Side-chain swaps in an antibody Fv directed at elongation factor 1-beta

The target was elongation factor 1-beta from Thermoprotei, possibly a single domain of it, with the sequence: MGKLVVIIKVFPKDININLDNLVETIRKNLPSYYEIKKYEKVPIAFGLSALVLSITMPEDVKGGTEELENLIRNLGEVSEVNVEYVSRI

The starting Fv, with its heavy chain (HC) and light chain (LC) each numbered sequentially, was: VH: EVQLQQSGAELVRAGSSVKMSCKASGYTFTDYAMNWVKQRPGQGLEWIGYIDPEDDFTKYNEKFKGKTTLTVDKSSSTAYMQLRSLTSEDSAVYFCARALTEEEPGWFGYWGQGTTLTVSS VL: DISMTQGTSSLSARLGDRVTISCRASQDVNGYLNWYQQKPDGTVSLLIYYADNLQSGVPSRFSGSGSGTDYSLTISTLEQEDIATYFCQQAYFHPFTFGGGTKLEIK

Folding the sequences together gives this model.
């Protein structure tokens, strides 16, 4: 069974959100078949940074990245998510 | 036939470290995650973490982060678990368990026989 | 963390009885529920994966059922070799967690 790598950008709701804590919140709310391999913080505006996550997932998840996007987007600390890149590995 | 052969029982002093092994055979070692599980009498089973031998990615139960280090030696198809700063709470049987499938590390398909660790003060 | 509660820590039954062991998760685990058998000599093996799939080599008298938070392991006709402790385990969220075990004895 093959896997996908998904690069996803996560925008926090405001500058008061600790991004390291947000990564842990995301980890706790994702099913185990999503694995955050690494993350980085990228400046986007005055005092505000986004998370860029590298996540692996099974290639046969129905709807592709839709579930992953919605699980992250529905967290109270998250403003928006954008999938930047999807590749088979 | 998938087999996981664990190293023998250990008796160690509190404050020291121990490294135990799990030698795999009967399958392609790098295709499946190797999990480690702790069993204390009366405490049930606790998942410690897993290592993916292909890329050395590790995932730890937060409870065991800082206590444990998981490694592999691909050339000998052997997984290792090191426990540091041992206390009596670390006295237990430790199992290695291979994932059932490549995609699901949390399905413990095949188990080693266990290694008994006794920590003396 | 997801807590896993088995309905009883021990259970006595007669040879030939139908035995059911229950497991409840503190939140929905979407069928990512496995069952393990630990024999008296300490050996552990997988019985059931993904709620109701029988692992290769496991006798057909074993079956699993359930969904959401409530799951069961059933032994249709208890045999002497089934004396063991049975653990449920969820694999849906990290960390992976086990139930406390149900020790099955012959009375």
């Amino acid at each position: 069974m093959g896997k996908l790598v998904v690069i996803i950008k996560v925008f926090p709701k405001d500058i008061n959100i600790n991004l390291d804590n947000l990564v842990e919140t995301i980890r706790k709310n994702l099913p185990s078949y999503y694995e955050i391999k690494k993350y980085e913080k990228v400046p986007i505006a005055f005092g505000l940074s986004a998370l860029v996550l590298s996540i692996t997932m099974p290639e046969d998840v129905k709807g592709g990245t839709e579930e992953l996007e919605n699980l992250i987007r529905n967290l109270g600390e998250v403003s928006e998510v954008n999938v930047e890149y999807v590749s088979r590995i | 036939e998938v087999q996981l052969q664990q190293s023998g029982a250990e008796l160690v002093r509190a404050g020291s470290s121990v490294k135990m092994s799990c030698k795999a055979s009967g399958y392609t070692f790098t295709d499946y995650a190797m999990n480690w599980v702790k069993q204390r009498p009366g405490q049930g089973l606790e998942w410690i973490g897993y290592i993916d031998p292909e890329d050395d990615f590790t995932k730890y139960n937060e409870k065991f982060k800082g206590k444990t280090t998981l490694t592999v030696d691909k050339s000998s198809s052997t997984a290792y678990m090191q426990l540091r700063s041992l206390t009596s709470e670390d006295s237990a049987v430790y199992f290695c368990a291979r994932a059932l499938t490549e995609e699901e590390p949390g399905w413990f398909g095949y188990w080693g026989q266990g290694t008994t660790l006794t920590v003396s003060s | 963390d997801i807590s896993m509660t088995q309905g009883t820590s021990s259970l006595s039954a007669r040879l030939g009885d139908r035995v059911t062991i229950s497991c409840r998760a503190s939140q929905d685990v979407n069928g990512y529920l496995n069952w393990y058998q630990q024999k008296p000599d300490g050996t552990v093996s997988l019985l059931i994966y993904y709620a109701d799939n029988l692992q290769s080599g496991v006798p057909s008298r074993f079956s699993g059922s359930g969904s959401g938070t409530d799951y069961s392991l059933t032994i249709s006709t208890l045999e002497q070799e089934d004396i063991a402790t049975y653990f449920c385990q969820q694999a849906y969220f990290h960390p992976f967690t086990f139930g406390g075990g149900t020790k099955l004895e012959i009375k």

All structures and binding effects described here were computed, and none was measured.

The first candidate, LC H94N, ranked far lower than the starting design. In CDR-L3, H94 had rested against S32, a loop residue of the target. With asparagine the complex could not be modelled reliably, so its new contacts were unknown. Asparagine retains hydrogen-bonding groups but lacks the imidazole ring, which suggested that polarity alone was not enough beside this serine.

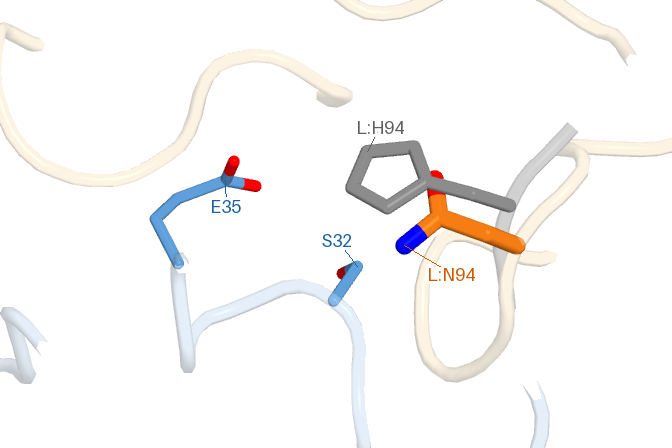
LC H94N near target S32 and E35, with the old side chain in gray, the new one in orange and target residues in blue. Only one of the repeated predictions is pictured each time, with dashes for its possible hydrogen bonds; the text follows the consensus of the predictions, so the two can differ.

With HC F57G, predicted affinity was much lower. This CDR-H2 phenylalanine had lain against E35 and K37 on a target strand, and the glycine variant yielded no trustworthy binding arrangement. Although both target residues are charged, their side chains have hydrocarbon stems that an aromatic ring can cover. Glycine offers no such surface and also loosens the backbone, and either effect could have contributed.

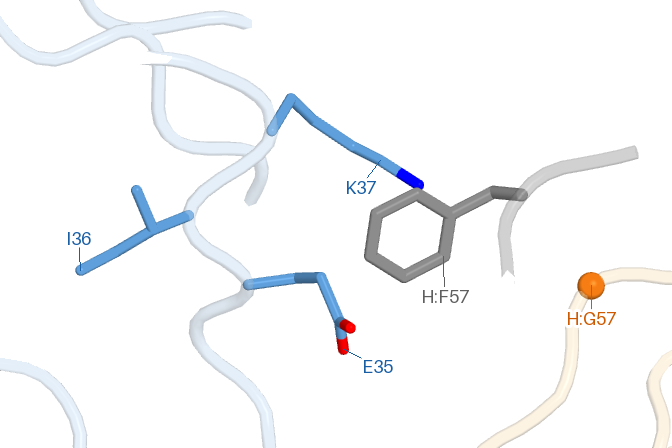
HC F57G with target E35, I36 and K37.

HC E103L came out far behind in the prediction. From CDR-H3, the glutamate had leaned on the target's N-terminal M1 and formed a hydrogen bond with its backbone. No dependable placement was found for the leucine variant. Leucine might suit a methionine neighbor, but its side chain cannot hydrogen-bond, so the site may have needed a polar group.

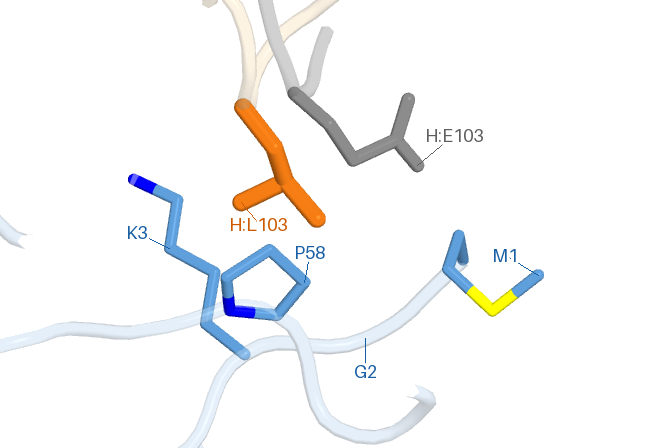
HC E103L beside target M1, G2, K3 and P58.

The swap HC D55R was far inferior by the score. In CDR-H2, D55 had formed a salt bridge with target K37, whereas the arginine variant had no well-defined position on the target. Reversing the charge would remove that attraction and bring a longer, positive side chain toward the lysine, a plausible source of the loss.

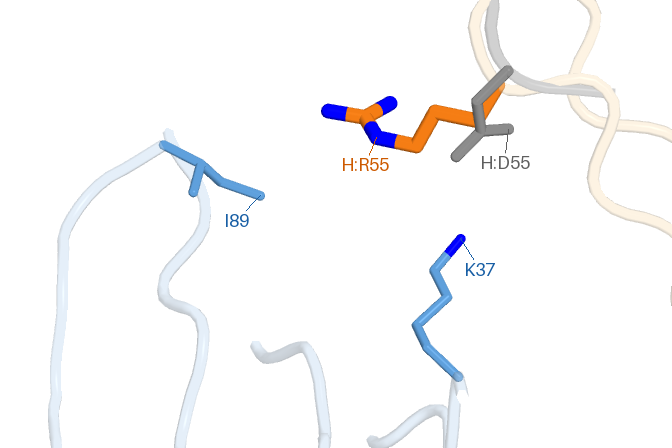
HC D55R, superimposed on the earlier design's pose, with target K37 and I89.

LC Y32V ranked well below the incumbent, which was still the starting design. The CDR-L1 tyrosine had been in contact with target Y33, pairing two aromatic side chains, and the model of the valine complex was too uncertain to interpret. Short and branched, valine probably could not supply the reach or the broad face of the ring.

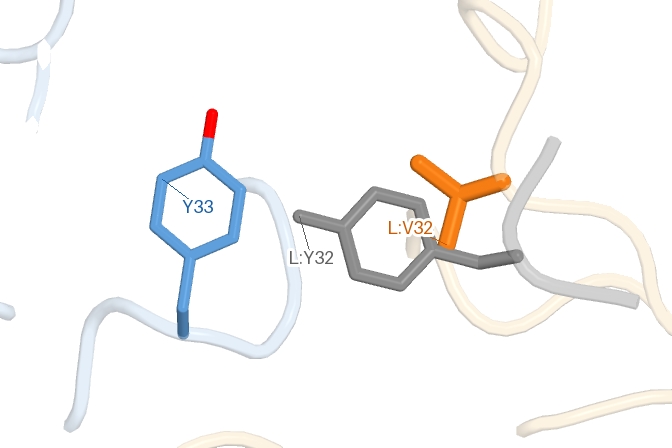
LC Y32V opposite target Y33.

At the same position, LC Y32I also came out behind the incumbent in the prediction, though less severely. Again, no reliable complex emerged to show what replaced the contact with target Y33. Isoleucine's extra carbon may have softened the loss, but the two swaps together suggested that a branched aliphatic group was a poor substitute for tyrosine here.

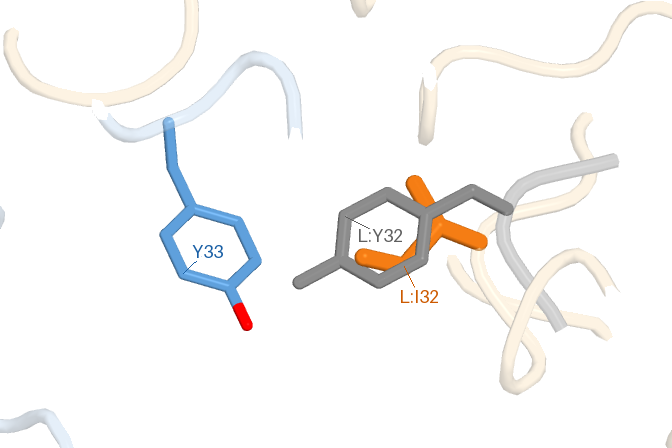
LC Y32I and target Y33.

For LC F93R, predicted affinity was higher, and this candidate became the incumbent. The CDR-L3 phenylalanine had covered target N29, L30 and P31, where a helix gives way to a loop. Arginine instead hydrogen-bonded to the backbone of N29. Carbonyls at the end of a helix often lack partners, making them natural acceptors for a guanidinium group. Elsewhere, HC E103 lost its hydrogen bond to the backbone of target M1, settled against P58 and came near the like-charged D60. The gain therefore could not be assigned to the new hydrogen bond alone.

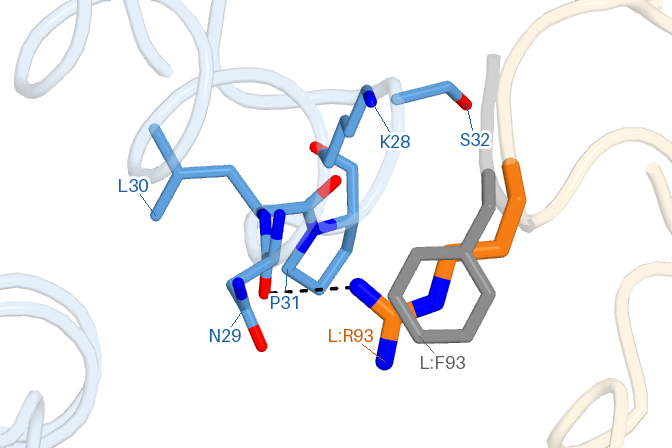
LC F93R alongside target K28, N29, L30, P31 and S32.

Made on this new incumbent, LC Y92N ranked far lower. In CDR-L3, Y92 had set its side chain against target P31 and shared a backbone-to-backbone hydrogen bond with S32. The variant could not be positioned with confidence. Asparagine could in principle make the same backbone bond, so the likelier cause was loss of the aromatic ring, a good partner for proline that may also have steadied the binder's loop.

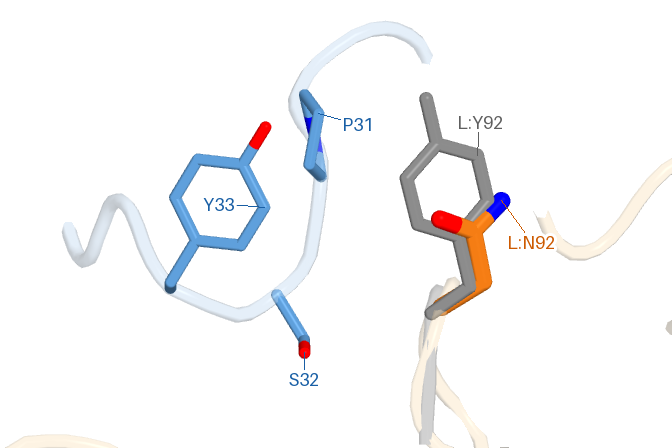
LC Y92N, overlaid on the earlier design's pose, with target P31, S32 and Y33.

LC F96N fell far behind in the prediction. F96, another CDR-L3 residue, had pressed against target S32, and the prediction for asparagine did not settle on a credible complex. A smaller, polar side chain may have left a gap beside the serine. This position also usually lies near the junction of the two variable domains, so the Fv's own packing could have suffered.

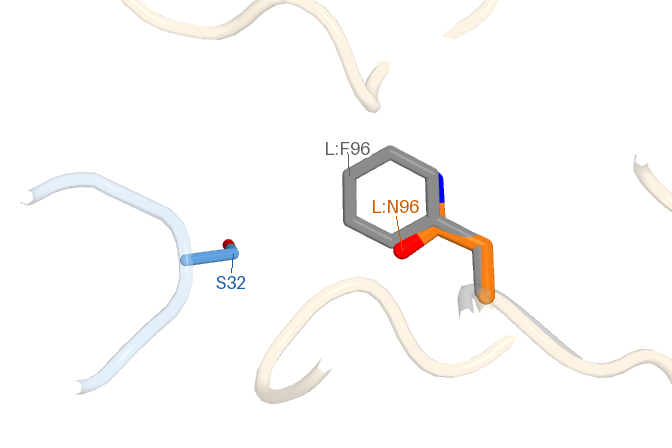
LC F96N, placed on the earlier design's pose, near target S32.

Predicted affinity was much lower with LC H94Y. The histidine's contact with target S32 gave way to a model too uncertain to read. Since tyrosine is aromatic, simply having a ring was evidently insufficient. With both the smaller asparagine and the larger tyrosine disfavored, the site appeared to depend on histidine's particular size or arrangement of polar atoms.

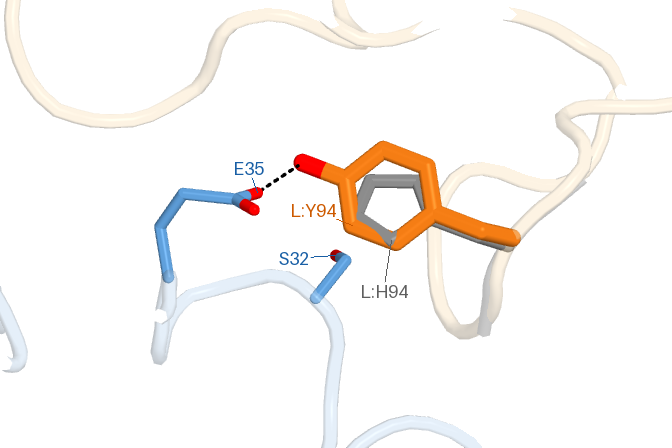
LC H94Y with target S32 and E35.

The candidate carrying LC F96S was far inferior to the incumbent by the score. Phenylalanine had bordered target S32, but no convincing arrangement was obtained with serine. As with asparagine, a small polar group had replaced a large nonpolar one, supporting the inference that this position needed hydrophobic bulk even though its target neighbor was polar.

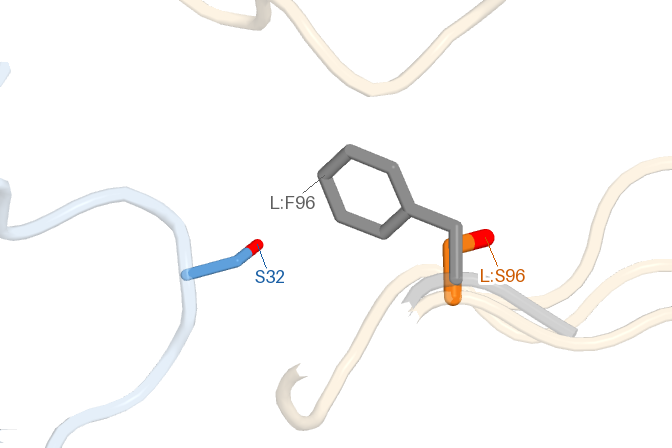
LC F96S, mapped onto the earlier design's pose, beside target S32.

HC E104Y came out far ahead in the prediction and was carried forward together with LC F93R. The CDR-H3 glutamate had only grazed target Y33 and P58. Tyrosine made substantial contact with both and hydrogen-bonded to target D60, while LC Y92 also gained contact with Y33. The chemistry appeared well matched, with a ring against the aromatic and proline surfaces and a hydroxyl for the carboxylate. Removing a negative charge from the vicinity of D60 may have helped as well.

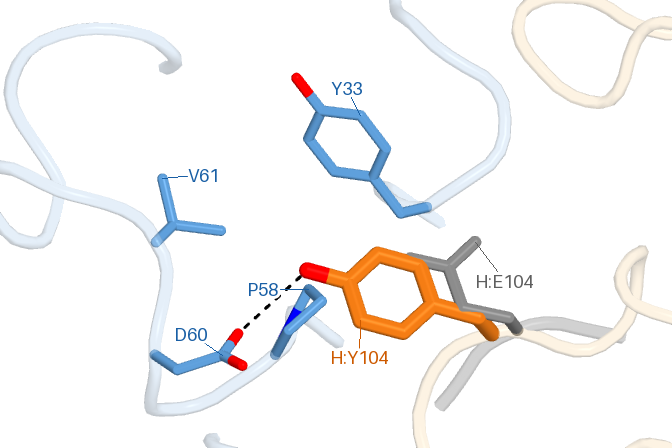
HC E104Y among target Y33, P58, D60 and V61.

HC K59R ranked higher and joined the two earlier swaps in the incumbent. In CDR-H2, the lysine had lain along target E35 and formed a salt bridge with it, while sitting near the like-charged R27 of the target helix. Arginine kept the salt bridge and remained close to that positive charge, but it now packed against R27 instead of E35. Flat guanidinium groups with delocalized charge can lie against one another, which may explain why arginine suited this spot better.

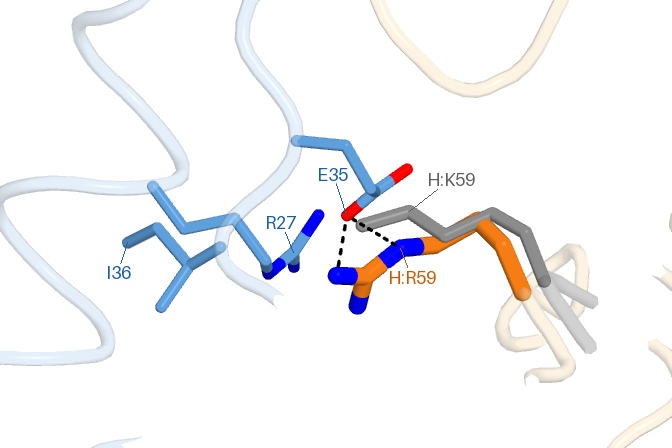
HC K59R with target R27, E35 and I36.

LC F96L left predicted affinity essentially unchanged, and the incumbent kept its phenylalanine. Leucine made only marginal contact with target S32, where the ring had fitted closely. Set against the large losses with asparagine and serine in an earlier background, this suggested that a sizeable hydrophobic side chain mattered more than aromaticity or tight contact with S32.

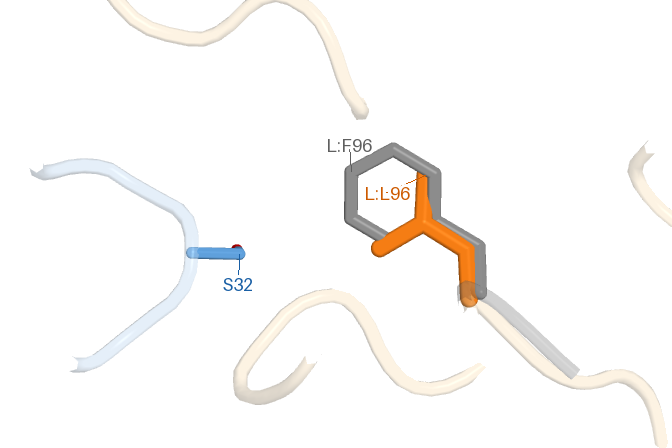
LC F96L next to target S32.

The reversion LC R93F ranked about level with the incumbent and was not adopted. By this stage, arginine was hydrogen-bonding to the backbone of both target N29 and L30, and phenylalanine traded those bonds for packing against L30 and P31. Arginine's earlier advantage was thus no longer apparent once HC Y104 and R59 were present. The contacts did not establish why, but either way of engaging this stretch seemed workable.

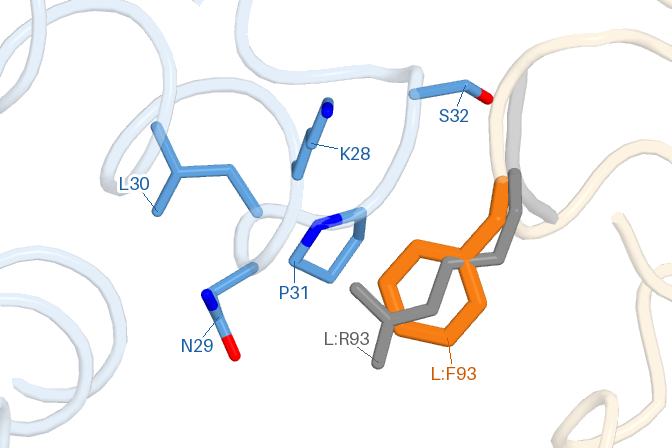
LC R93F alongside target K28, N29, L30, P31 and S32.

With HC D55L, predicted affinity was lower. The salt bridge to target K37 was replaced by nonpolar contact with the same residue. Leucine could lie against the lysine but could not complement its charge. Together with the larger loss for arginine in the starting design, this pointed to a preference for a negative charge at this position.

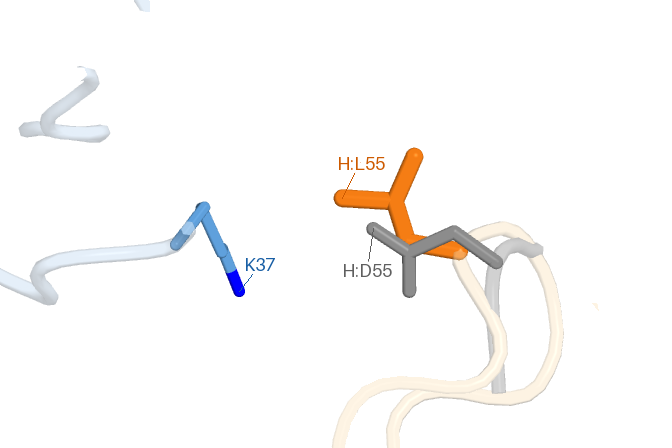
HC D55L facing target K37.

HC Y104K was inferior by the score, so tyrosine stayed. Lysine only brushed target Y33 and P58, and the hydrogen bond to D60 disappeared with no salt bridge in its place. HC R59 gained a hydrogen bond to the backbone of target I36, and HC E103 was no longer close to D60, but these shifts did not compensate. Both glutamate and lysine had made little contact from position 104, which implied that the ring's fit and its hydroxyl counted for more than charge of either sign.

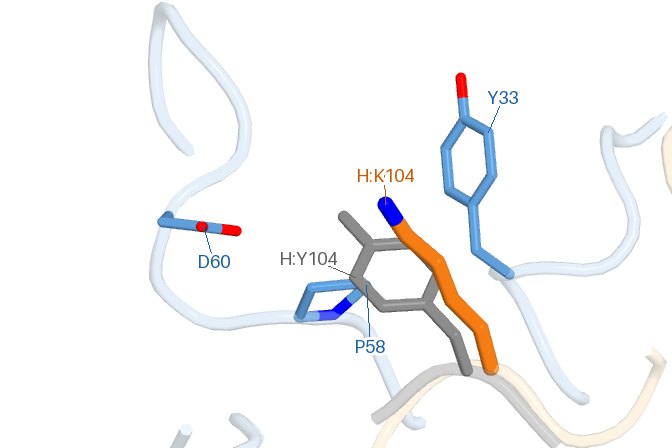
HC Y104K with target Y33, P58 and D60.

The best design overall combined HC K59R/E104Y with LC F93R. It ranked far higher than the starting design, and its interface was modelled with confidence. Its sequence was: VH: EVQLQQSGAELVRAGSSVKMSCKASGYTFTDYAMNWVKQRPGQGLEWIGYIDPEDDFTRYNEKFKGKTTLTVDKSSSTAYMQLRSLTSEDSAVYFCARALTEEYPGWFGYWGQGTTLTVSS VL: DISMTQGTSSLSARLGDRVTISCRASQDVNGYLNWYQQKPDGTVSLLIYYADNLQSGVPSRFSGSGSGTDYSLTISTLEQEDIATYFCQQAYRHPFTFGGGTKLEIK

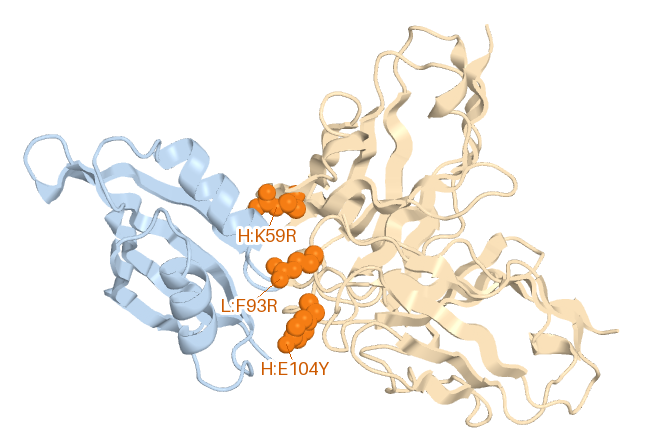
The whole final complex, with the target in pale blue, the binder in pale orange and side chains that differ from the start as orange spheres.

Taken together, the predictions favored surrounding the target's P31–Y33 loop with rings and hydrophobic bulk. This meant tyrosines at LC 32 and 92, histidine at LC 94, and phenylalanine or leucine at LC 96, with the backbones of LC A91 and Y92 hydrogen-bonding to target S32. The largest gain came from tyrosine at HC 104, which covered target Y33 and P58 and reached D60. LC 93 was more permissive, accepting arginine or phenylalanine in the improved background.

Along the target's E35–K37 strand, the predictions favored complementary charges next to an aromatic surface: aspartate at HC 55 for K37, arginine at HC 59 for E35 and R27, and phenylalanine at HC 57 across E35 and K37. HC Y50 hydrogen-bonded to E35 and HC D52 formed a second salt bridge with K37 in the final model, although neither was varied. Near target M1, glutamate was preferred to leucine at HC 103. The changes to avoid, by these predictions, were replacing interface rings with small or polar side chains, putting branched aliphatic residues at LC 32, enlarging LC H94 to tyrosine, placing a charged residue at HC 104, and removing or reversing the charge of HC D55.